The target is an RNA-binding protein from Betaproteobacteria, possibly a single domain of it.

Target sequence: MKLILSGLSPETDLERLSERMGHFGPVLGIEPIYEGDPERPWFIVDMDLPAGPATEVARRIDGIYFNDRFVHASVMLPMGNAS

Starting binder sequence: MSEKERERKEALEKLDELLESMGLSPEDKRELRTTVRIVLAYFYRHNVYRDIPAVRAEAEFLANQLYKNSPVLRAGFRELMSFYIRFLEEYRRQ

The two are predicted to dock like this:
């Protein structure tokens, strides 16, 4: 299941972010997306979690204060052709 | 330039034109422009654009997740994604 993290700095260390997200469950990878605004990237965190647990992780993260910023988190729908 | 990249570029150009016509504040336009560019980048990187039902479902889900507390941004995002879906339907008919 994939989570969208926003509000993080574009200089965010992906290894550090992966370690922190690993507290909540297995992290398969992190994809940064800068195409909208390089100063307002999204980080797509692919977690080996079902929809229920992944939604709870997003709820726990959404609105937390990290590295001088408020972080926002939500889930993405499972994609029908993502295989 | 690939057909995929051409399609994304054309879609973004048309979406930007629509966004500028919507009478939104500069801040709201910047927010929606940023989000739409990211979402389309994701859709094209992962070939989601090929599955219009998936695009429709994800767009509606994102509208409710990202903008649950902003009716103006939620409506604007929905309008932009509805246009994008029509663009995909028309592009595929060529």
């Amino acid at each position: 299941m994939k989570l969208i993290l926003s509000g993080l700095s574009p200089e965010t260390d992906l290894e550090r972010l992966s370690e922190r997200m690993g507290h909540f469950g297995p992290v398969l990878g992190i994809e940064p997306i800068y195409e909208g605004d390089p100063e307002r990237p999204w980080f797509i965190v692919d977690m080996d979690l079902p929809a229920g647990p992944a939604t709870e992780v997003a709820r726990r993260i959404d609105g937390i204060y990290f590295n001088d910023r408020f972080v926002h988190a939500s889930v993405m729908l499972p994609m029908g052709n993502a295989s | 330039m690939s057909e995929k990249e051409r399609e994304r570029k054309e879609a973004l150009e048309k979406l930007d034109e629509l966004l500028e016509s919507m009478g939104l504040s500069p801040e709201d336009k910047r927010e929606l422009r940023t989000t739409v560019r990211i979402v389309l980048a994701y859709f094209y990187r992962h070939n989601v654009y090929r599955d219009i039902p998936a695009v429709r479902a994800e767009a509606e889900f994102l509208a409710n997740q990202l903008y649950k507390n902003s009716p103006v941004l939620r409506a604007g995002f929905r309008e932009l994604m509805s246009f994008y879906i029509r663009f995909l339907e028309e592009y595929r008919r060529q």

All structures and outcomes here are computed, with each effect judged from the predicted interface and nothing measured in a lab.

Variant H46N/V48A gives a large loss of predicted affinity against the starting design, which remains the template. In binder helix 2, H46 hydrogen-bonds to target E31, whereas N46 makes no lasting contact. Loop residue 48 touches target M79 as either valine or alanine. The lost bond is thus the likelier cause, though neither replacement is tested alone.

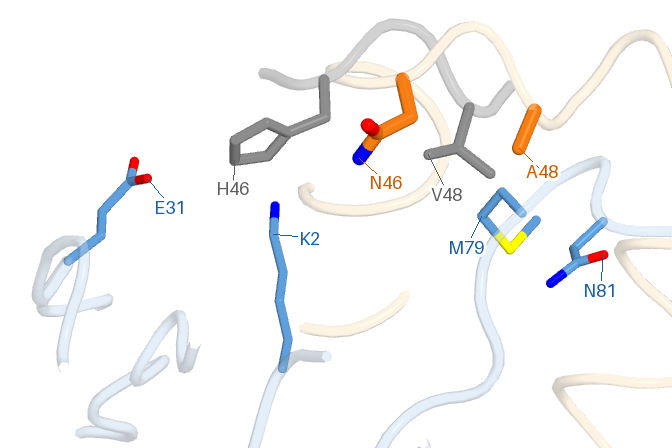
H46N/V48A near target E31 and M79, with old side chains in gray, new ones in orange and target residues in blue. Dashes in these pictures mark polar contacts in a single prediction; the discussion ignores those that don't recur across predictions.

When introduced into the template, A41L severely impairs predicted binding. The small A41 of helix 2 lies against target E35, and with leucine there the binder cannot be placed reliably. The spot probably has too little room for a bulky side chain.

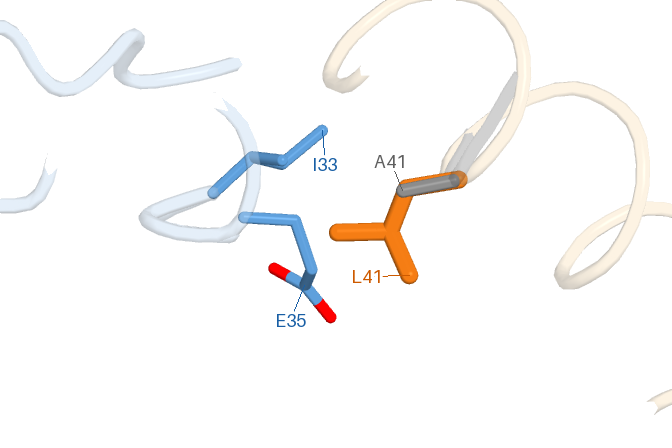
A41L laid onto the template's pose, beside target I33 and E35.

Once E31P/E58V is made, the binder is expected to grip the target more loosely than the template does. Binder position 31 has no stable target contact in either form. In helix 3, E58 rests against target M76 and L77 and hydrogen-bonds to the L77 backbone, while valine keeps only a nonpolar contact with L77. Those losses may be responsible, although proline could also disturb helix 2.

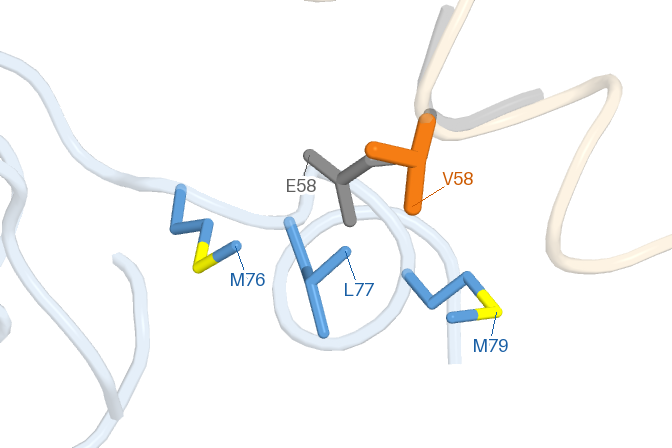
E58V beside target M76, L77 and M79.

If Y42F/N47E is applied, predicted binding stays about flat, and the template is kept. Phenylalanine lacks the hydroxyl with which binder Y42 bonds to target K2, but its ring still nestles among target K2, I33, I44 and M76. In the binder loop, N47 only grazes target N81, and E47 finds no steady partner. The ring at position 42 appears to matter more than its hydrogen bond.

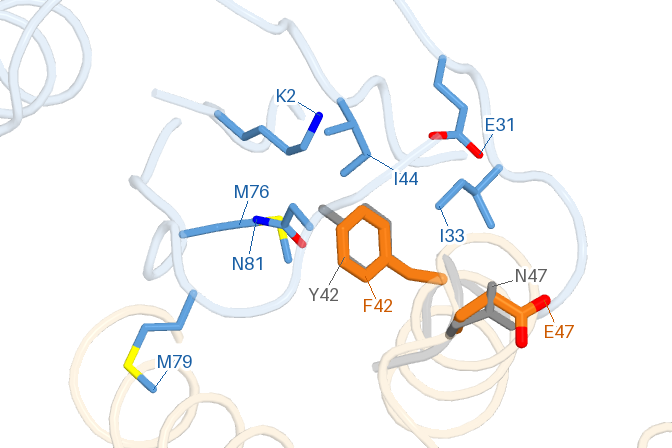
Y42F/N47E with target K2, I33, I44, M76 and N81.

Variant R50S brings a loss of predicted affinity. Neither arginine nor serine at this binder loop position holds a consistent contact with the target, so the contacts do not explain the result.

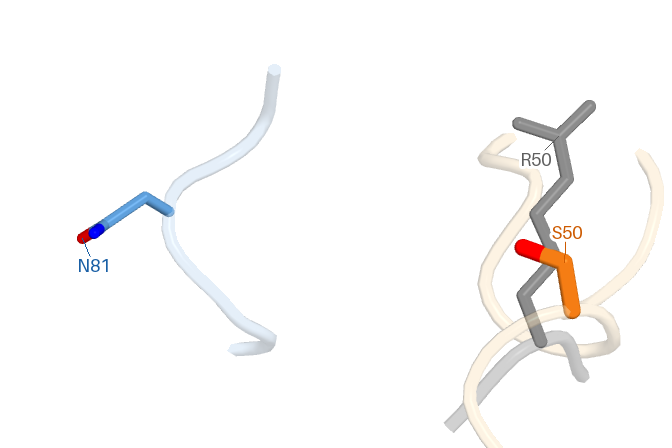
R50S near target N81.

Introducing R30E/A41P into helix 2 greatly weakens modelled binding. Binder R30 sits near the like-charged target R40, so reversing its charge might seem helpful, yet the variant has no dependable bound position. Proline in place of A41, next to target E35, may distort the helix, but the two replacements cannot be judged separately.

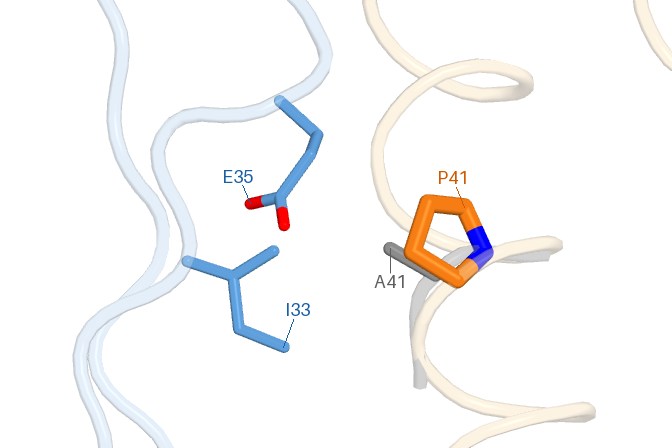
A41P laid onto the template's pose, beside target I33 and E35.

With Y42M in place, the binder is predicted to hold the target less tightly. Methionine still reaches target I33, I44 and M76 and adds target W42, but the bond to K2 disappears. Nearby, binder R45 loses its bond to the target P32 backbone, and binder H46 no longer presses against target E31. Since phenylalanine is tolerated without the K2 bond, the missing ring is the more plausible cause.

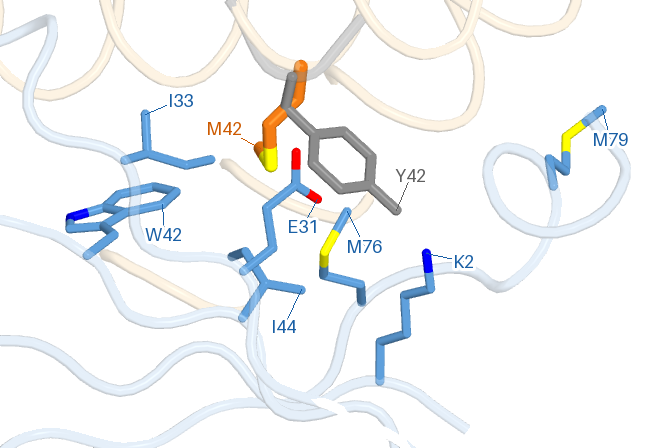
Y42M among target K2, I33, W42, I44 and M76.

If the binder receives Y42W/E58M, computed binding is roughly unchanged, and neither replacement is carried forward. Tryptophan gives up target K2 and I44, keeps I33 and M76, and reaches M79. Binder M58 loses the backbone bond to target L77 but lies along M76, L77 and M79. New nonpolar contact may offset the losses, or one replacement may mask the other.

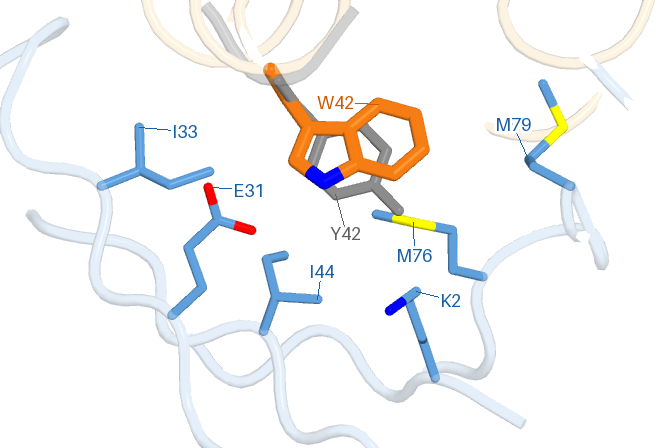
Y42W with target K2, I33, I44, M76 and M79.

Variant R37H/F61H yields a gain in predicted affinity and becomes the template. In helix 3, F61 leans on target V75, M76 and L77; histidine stays against L77 and hydrogen-bonds to the V75 backbone. In helix 2, residue 37 touches target G36 before and after, while binder R33 gains a bond to the G36 backbone and binder T34 loses contact with G36. A ring that can also satisfy a backbone polar group plausibly suits this target strand, though the gain belongs to the pair.

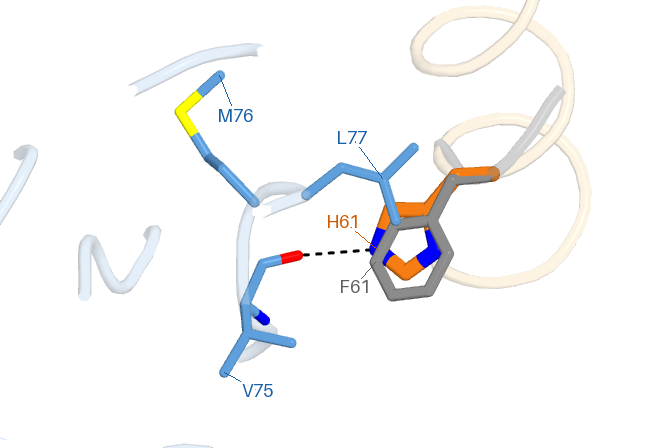
F61H beside target V75, M76 and L77.

Placed in this new template, I38E sharply impairs predicted binding. I38, in helix 2, sits against the hydrophobic target residues I33 and W42. Glutamate keeps those neighbours and even bonds to the backbone of target E35 and G36, but it brings a negative charge close to that of E35. Repulsion and the cost of partly burying a charge probably outweigh the added bonds.

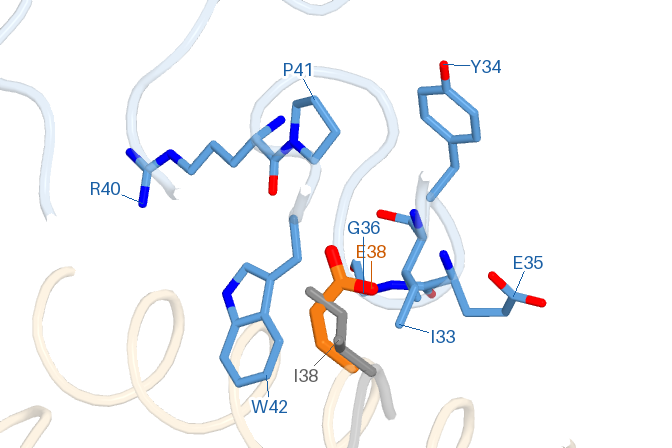
I38E among target I33, E35, G36 and W42.

After Y42H/V48F is made, the binder's modelled grip is looser than the template's. Histidine retains target I33, I44 and M76 and bonds to target E31 instead of K2, while F48 in the loop picks up target M79. Binder R45, however, loses its hold on target P32 and I33. Y42M also costs the P32 bond, suggesting that a large, less polar ring at 42 helps seat R45, although F48 may share the blame.

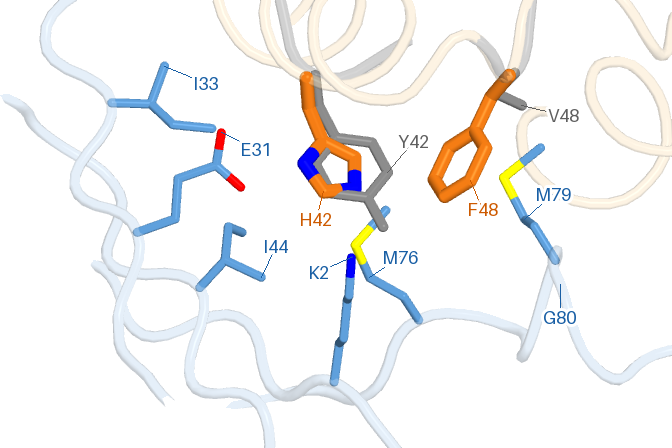
Y42H/V48F with target K2, E31, I33, M76 and M79.

If T34N is applied, predicted binding goes up, and this variant becomes the template. T34 in helix 2 simply touches target D37, whereas asparagine hydrogen-bonds to the backbone of both D37 and R40 and lies against R40. Its amide, both a donor and an acceptor, seems well matched to this target loop. Binder E31 also gains a salt bridge to target R40, while binder R30 loses both its unfavorable approach to R40 and its salt bridge to target D37.

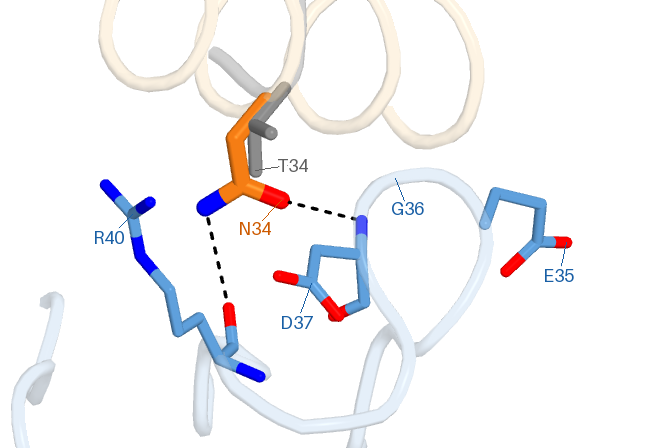
T34N beside target G36, D37 and R40.

Variant Q65E shows near parity in predicted affinity and is not retained. Either side chain at this helix 3 position touches target S74, and the added charge finds no partner. The salt bridge from binder E31 to target R40 disappears, hinting that it is dispensable.

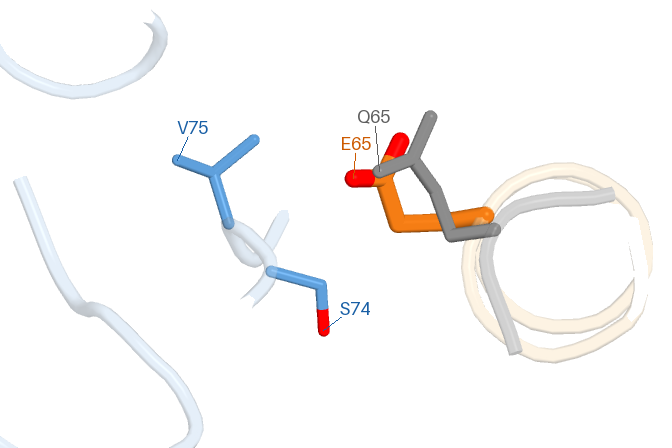
Q65E beside target S74 and V75.

When introduced into helix 1, E13R has no clear effect on predicted binding, so the template stands. Neither residue engages the target steadily, which probably explains why a charge reversal is tolerated.

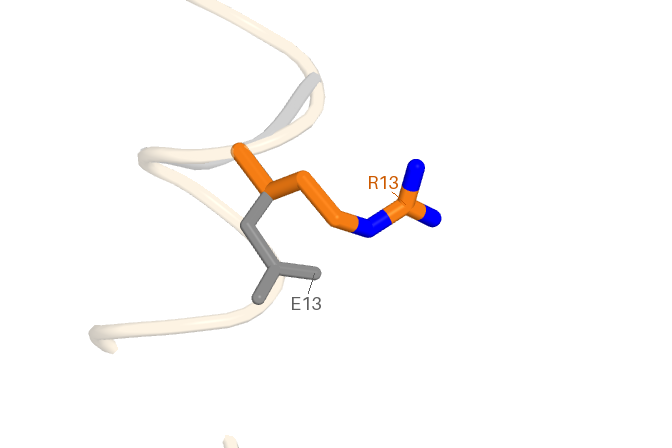
E13R, with no target residue close enough to be drawn.

Once R45L/R50L is made, the binder is expected to hold on more weakly. R45, in helix 2, forms salt bridges with target E31 and E35, bonds to the P32 backbone and rests on I33. Leucine merely touches target E31, and a new salt bridge from binder R8 to target E35 apparently does not compensate. Losing that network is a likely cause, but position 50 may contribute despite lacking stable contacts, since R50S alone is unfavorable.

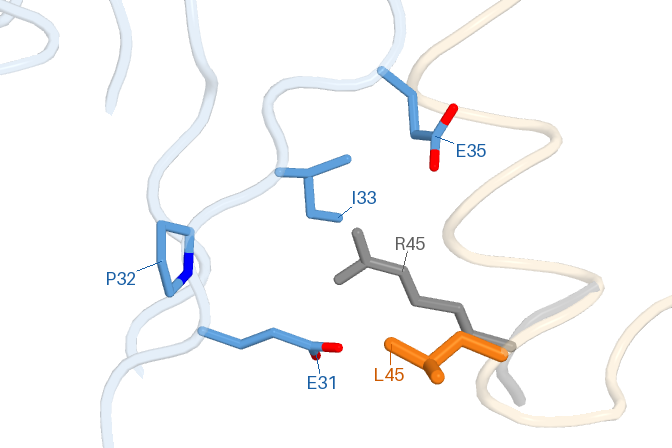
R45L with target E31, P32, I33 and E35.

With V39L applied, computed binding stays about level, and the template is unchanged. V39 in helix 2 sits against target W42, which the longer leucine only brushes. Binder L62 meanwhile gains contact with target I4, so the two shifts may cancel.

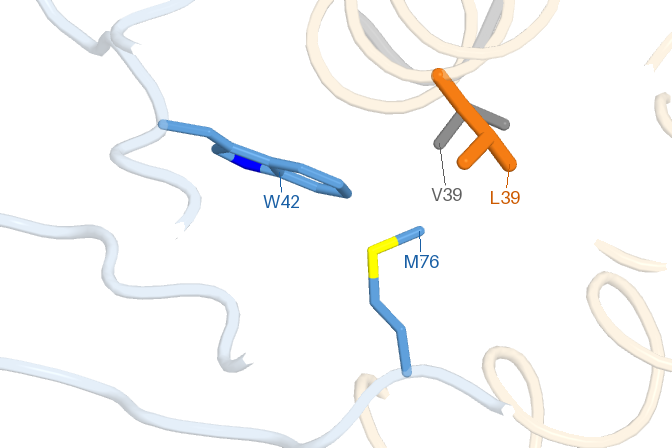
V39L near target W42 and M76.

The best design overall carries T34N/R37H/F61H, and its predicted binding is far better than that of the starting design, with a confidently modelled interface.

Final binder sequence: MSEKERERKEALEKLDELLESMGLSPEDKRELRNTVHIVLAYFYRHNVYRDIPAVRAEAEHLANQLYKNSPVLRAGFRELMSFYIRFLEEYRRQ

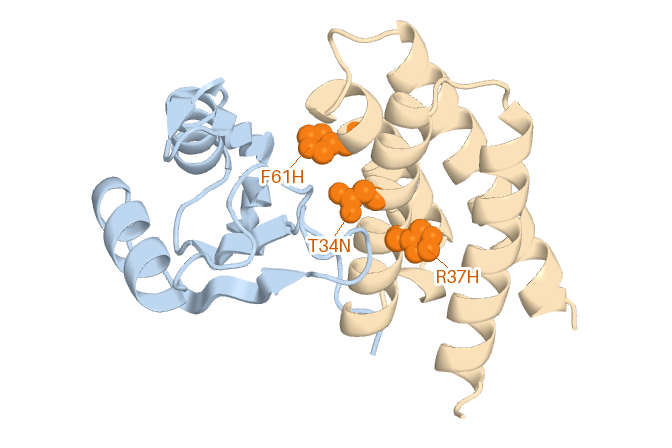
The whole final complex, with the target in pale blue, the binder in pale orange and the side chains that differ from the start as orange spheres.

The predictions favor a binder whose helix 2 covers the target's hydrophobic patch of I33, W42, I44 and M76. That calls for a nonpolar residue such as isoleucine at binder position 38 and a large aromatic ring at 42, with a small alanine at 41. Beside the patch, binder R45 and H46 appear to be worth keeping as partners for target E31, with R45 also reaching E35.

The predictions also favor hydrogen bonds to the target backbone on either side: from binder N34 to target D37 and R40 and, on the less direct evidence of paired replacements, from binder H61 to V75 and binder E58 to L77. Binder positions 13, 39 and 65 tolerate the replacements tried. The changes to avoid are bulk or, probably, proline at 41, a negative charge at 38, methionine or perhaps histidine at 42, loss of the polar contacts at 45 and 46, and removal of R50, whose role the contacts leave unexplained.